Substitutions in a nanobody designed against a Catenuloplanes MarR family regulator

The starting design is a nanobody (VHH) that cannot be placed with confidence on its target, a DNA-binding MarR family transcriptional regulator from Catenuloplanes. All structures and effects described here are predictions, and none rests on a binding measurement.

Target sequence: MTEKTGEPASDAQILGRVASALRRADLAMLAVKERPLRKLGTSGSLYAVLVNLHVKPGQTAAELARVVGVTPQAIQPLVSKLVERGWVERRSHARHAGIQELHLTDEGLRETGRADRVMAHLDDHLRTSLGPADYDRLADLLGRVVDHLADWSPPADA

Starting design: QVQLQESGGGLVQAGGSLRLSCAASERIFYNRPMGWFRQAPGREREFLAQIGRLFFSTYYAESVKDRTTISRDNAKNTVYLEMNNLNADDTGIYFCAAGRYGTFSSGNSAHYWGQGTQVTVSS

Residues are numbered sequentially along each chain, not by an antibody scheme. Every substitution is in the binder, and each variant is compared with the template, the best design so far.

The first variant carries R32E in CDR1, where the arginine has no assignable contacts. It ranks worse and also lacks a reliable pose, so contacts cannot explain the cost of reversing this charge.

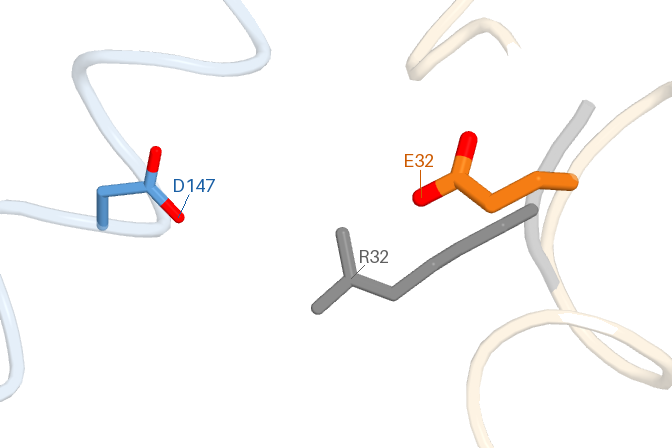
R32E near target D147, with the old side chain in gray, the new one in orange and target residues in blue. The close-ups each come from a single predicted structure, whose polar contacts are dashed; some don't hold up in repeat predictions, and the text doesn't count them.

T103R replaces a CDR3 threonine, likewise without defined partners. The predicted effect is positive, and the variant becomes the template. The binder now has a defined pose, with its R103 close to target R127. Like charges should repel, so this pairing does not explain the gain.

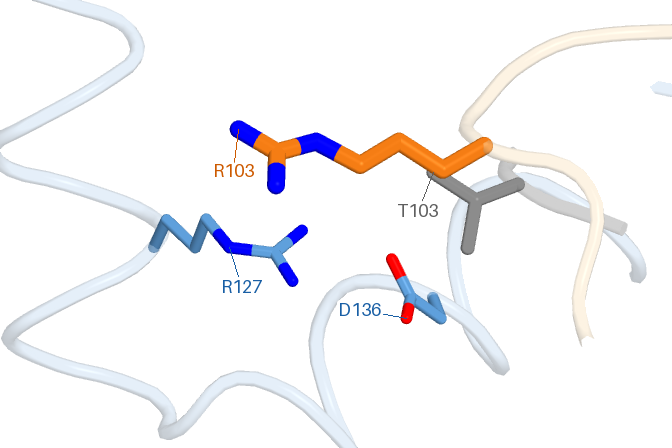
T103R with target R127 and D136.

F56L changes a CDR2 phenylalanine that rests against target H54. The variant ranks worse, and its placement becomes uncertain. A flat aromatic ring may suit the histidine better than a branched leucine does.

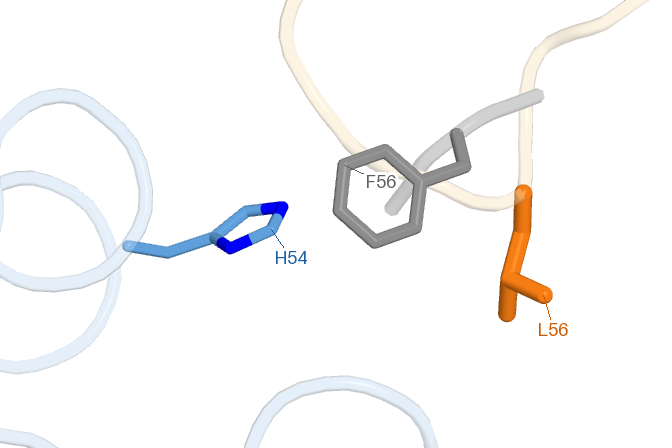
F56L beside target H54, with the variant laid onto the earlier design's pose.

Y30R/N31T/L54F/R100K alters all three CDRs. In the template, binder Y30 lies against target V55 and K56, binder N31 against target V55, and binder L54 against target V51 and H54. Binder R100 forms salt bridges with target D140 and D147 and also touches G143 and R144. The variant is predicted to bind far worse and has no dependable pose. Two contact patches are altered at once, and no single substitution can be blamed.

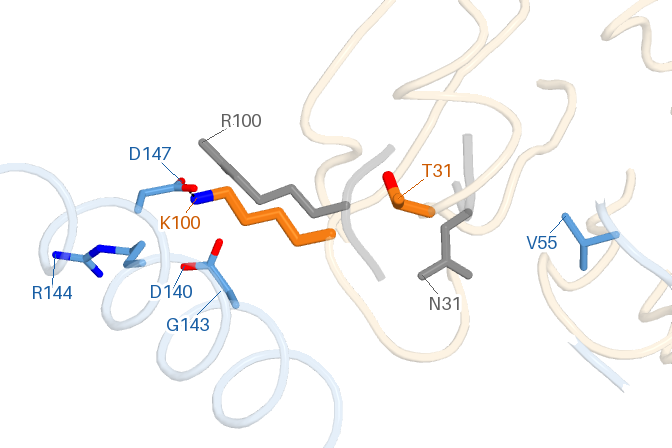
R100K and N31T with target V55, D140, G143, R144 and D147.

Y30W enlarges the CDR1 ring that meets target V55 and K56. The predicted effect is strongly negative. The pose is no longer defined, possibly because the bulkier indole does not fit where the tyrosine does.

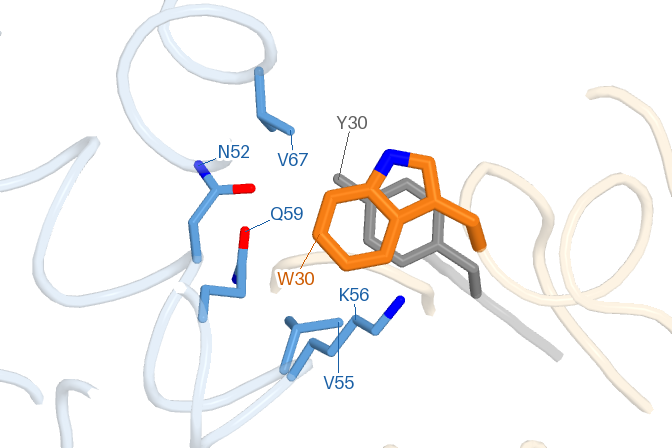
Y30W with target N52, V55, K56, Q59 and V67.

Y101D puts aspartate in place of a CDR3 tyrosine that contacts target A139. This variant ranks far worse and cannot be placed reliably. A likely cause is the added negative charge beside a target helix that already carries D136 and D140.

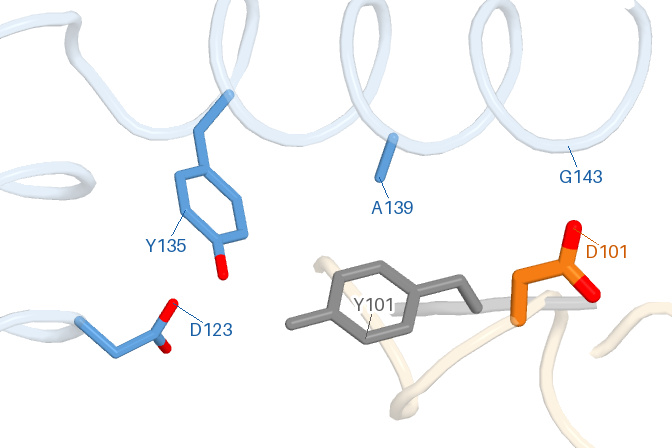
Y101D with target D123, Y135, A139 and G143.

N31R replaces the CDR1 asparagine that touches target V55. Predicted binding is far worse, and no convincing pose remains. A long, charged side chain is probably hard to accommodate against this small hydrophobic residue.

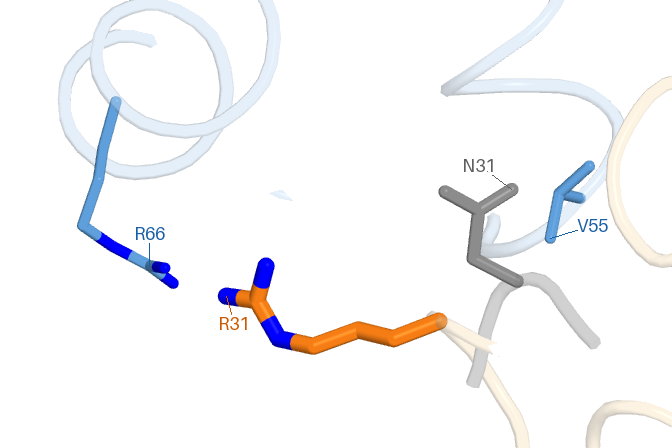
N31R with target V55 and R66.

R103H exchanges the CDR3 arginine near target R127 for histidine, and the variant ranks worse. The histidine packs against target Y135 and binder L54 reaches target D116, but binder E26 loses its packing with target K56, as does binder R100 with target D147. The shorter, stiffer side chain may shift the binder at the expense of distant contacts.

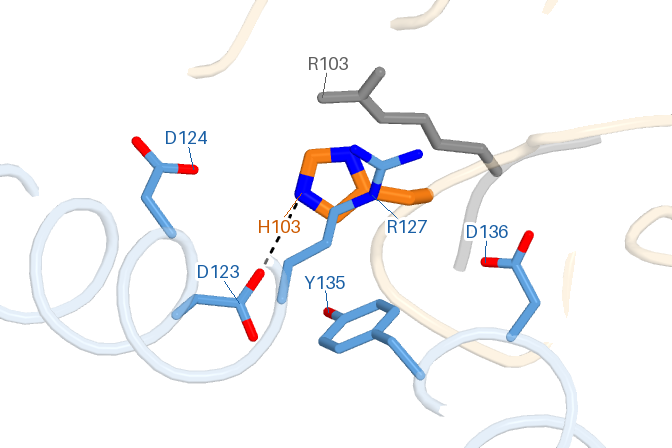
R103H with target D123, D124, R127, Y135 and D136.

Y101G removes the CDR3 side chain that lies on target A139. The variant is predicted to bind better and becomes the template. The glycine only grazes target D136, A139 and D140, but binder R103 gains packing and a backbone hydrogen bond with target D136, and binder N108 hydrogen-bonds to that aspartate's backbone. In exchange, binder E26 and F56 lose their packing with target K56 and H54, respectively, and binder R100 loses its salt bridge to target D140. Removing the ring may let CDR3 settle against the helix. Because the ring is dispensable, the result for Y101D more likely reflects the aspartate itself.

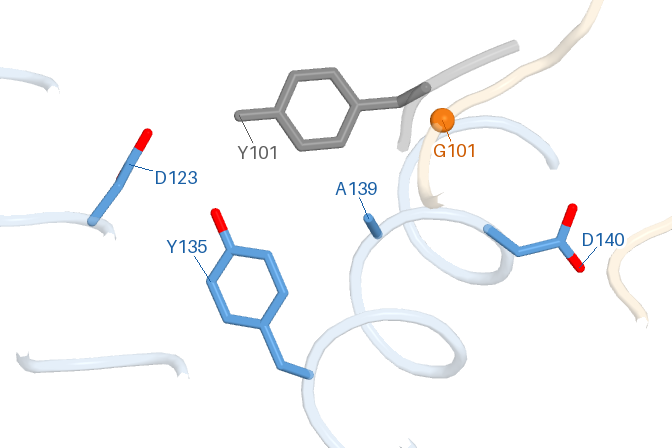
Y101G with target D123, Y135, A139 and D140.

Y30F deletes only the hydroxyl of the tyrosine next to target V55 and K56. It ranks far worse and leaves the pose unresolved. Together with Y30W, this suggests that both ring size and the hydroxyl matter, although the template's contacts show no hydrogen bond that would account for the latter.

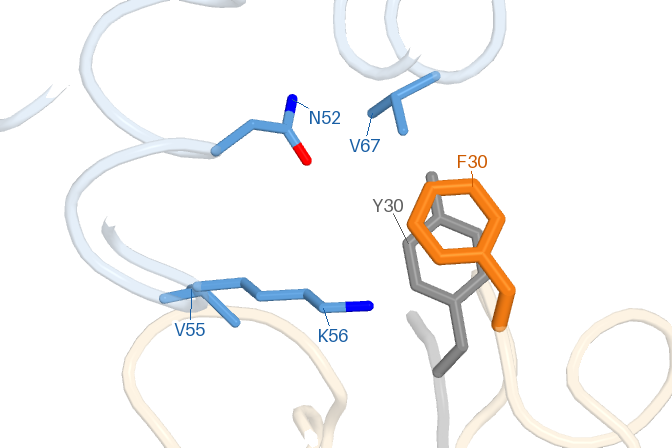
Y30F with target N52, V55, K56 and V67.

R100Y replaces a CDR3 arginine that forms a salt bridge with target D147 and lies against G143 and the like-charged R144. The predicted effect is positive, and the substitution is carried forward. The tyrosine lies along target D140, G143, R144 and D147 and hydrogen-bonds to D147. Binder F56 also gains contact with target L109, and binder H111 with target D140. The ring probably covers the surface left open by the target glycine, keeping a polar link to D147 without repelling R144.

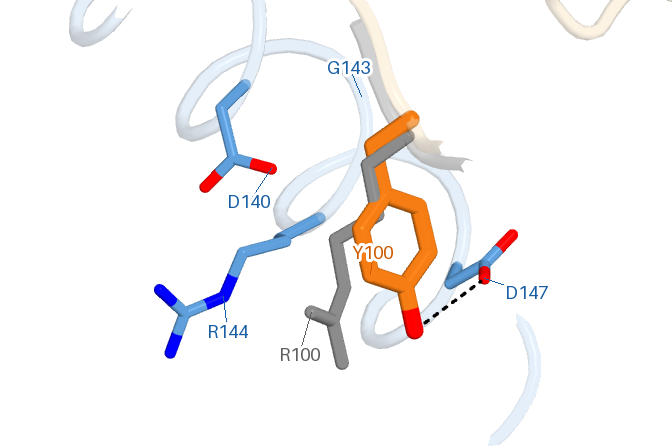
R100Y with target D140, G143, R144 and D147.

R53P/S57R/S105T/N108G changes residues that make little contact. In CDR2, binder R53 brushes target V51, H54 and V55, and binder S57 brushes target D116. In CDR3, S105 and N108 have no lasting partner in this template. The variant ranks better, and all four substitutions are kept. The new residues also touch the target lightly at most: P53 at target H54 and V55, R57 at target A120, and G108 at target D136, R137 and D140. However, binder F55 gains packing with target T112, G113 and D116, while binder F56 leaves target L109, T112 and G113. The benefit may come from this rearrangement of CDR2, but it cannot be traced to one substitution.

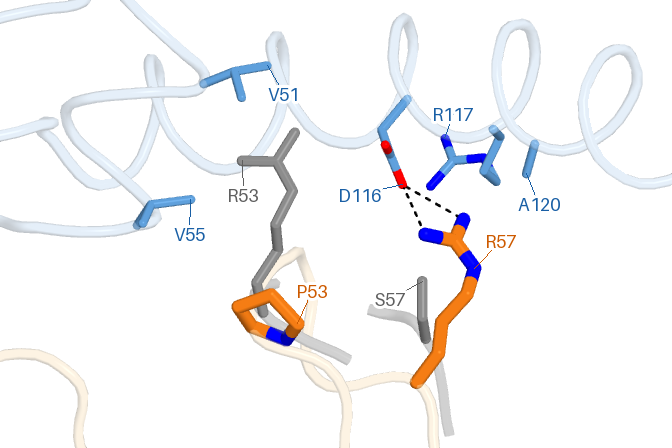
R53P and S57R with target V51, V55, D116, R117 and A120.

Y30T/F55M/R103K/S106I again spans the three CDRs. Binder Y30 contacts target V55 and K56, and binder F55 covers target H54, L109, T112, G113 and D116. Binder R103 touches target R127 and D136, while binder S106 hydrogen-bonds to target D136 and the A133 backbone. The predicted effect is strongly negative. Binder T30 scarcely reaches the tyrosine's partners, M55 keeps only target H54, and K103 stays by target R127 and D136 without the backbone hydrogen bond. Binder I106 trades the serine's hydrogen bonds for packing with target P132 and A133. Binder S109 gains a hydrogen bond to target D140, but binder N74 and Y100 lose theirs to target V55 and D147. Any of these losses may contribute.

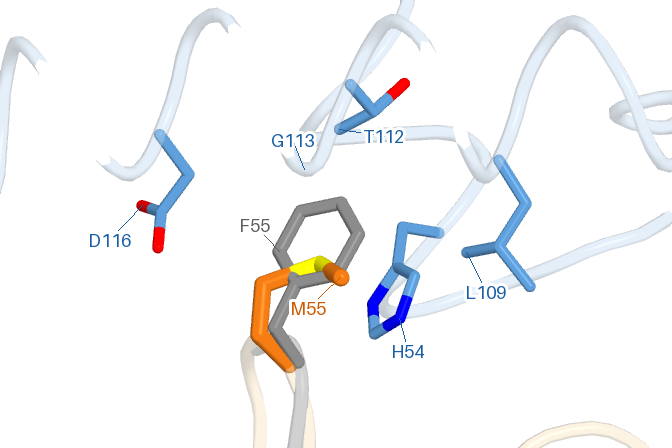
F55M with target H54, L109, T112, G113 and D116.

G107A adds a methyl group to a CDR3 glycine that skims target A133, D136, R137 and D140. The variant is predicted to bind far worse. The alanine makes no persistent contact, neighboring binder S106 loses its hydrogen bond and packing with target D136, and binder L54 moves from target H54 to V55. Glycine probably allows a backbone shape or close approach that alanine cannot match.

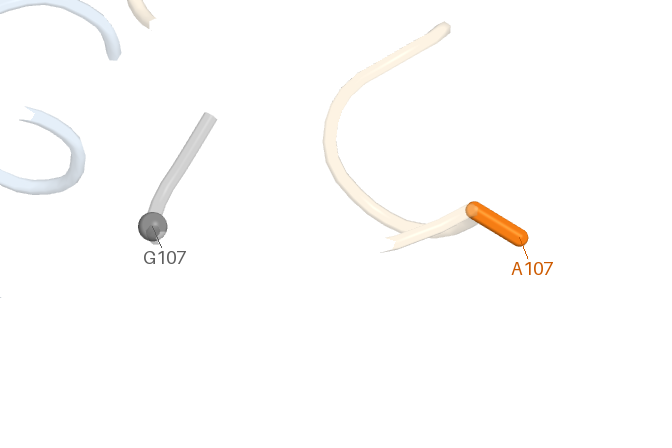
G107A, with the old binder laid onto the new pose and no target residue near enough to draw.

R103Q neutralizes the arginine that lies against target R127 and D136. The ranking is essentially unchanged, and the template is retained. Glutamine keeps the packing and backbone hydrogen bond with target D136 and forms a hydrogen bond to R127. Positive charge therefore seems unnecessary here. Given the poorer rankings of threonine and histidine, length and flexibility may matter more.

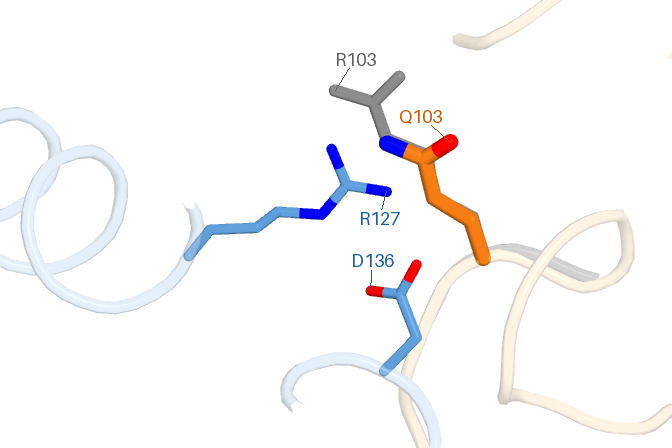
R103Q with target R127 and D136.

The best design overall carries R53P/S57R/R100Y/Y101G/T103R/S105T/N108G. It ranks far better than the starting design, and its interface is predicted with moderate confidence.

Final design: QVQLQESGGGLVQAGGSLRLSCAASERIFYNRPMGWFRQAPGREREFLAQIGPLFFRTYYAESVKDRTTISRDNAKNTVYLEMNNLNADDTGIYFCAAGYGGRFTSGGSAHYWGQGTQVTVSS

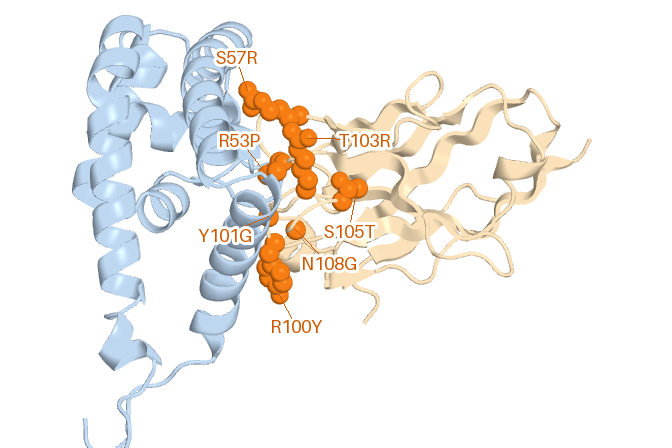
The final complex, with the target in pale blue, the binder in pale orange and side chains that differ from the start as orange spheres.

The predictions favor a binder that engages two patches of this target. At the first, binder Y30 and N31 rest on target V55, binder E26 forms a salt bridge with target K56, and framework N74 hydrogen-bonds to the target backbone at H54 and V55. The hydrophobic binder residues L54, F55 and F56 gather around target H54, with F55 extending to the helix from target L109 to D116. Here the models prefer tyrosine at binder position 30 to tryptophan or phenylalanine, asparagine at 31 to arginine, and phenylalanine at 56 to leucine.

At the second patch, the predictions favor polar partners for target D136, D140 and D147. Binder S106 hydrogen-bonds to D136, binder H111 to D140, and binder Y100 and Y112 to D147, which also forms a salt bridge with binder R32. The preferred CDR3 has tyrosine at 100, glycine at 101 and 107, and a long polar side chain such as arginine or glutamine at 103. The models disfavor acidic residues at binder positions 32 and 101, and even a methyl group of added bulk at 107.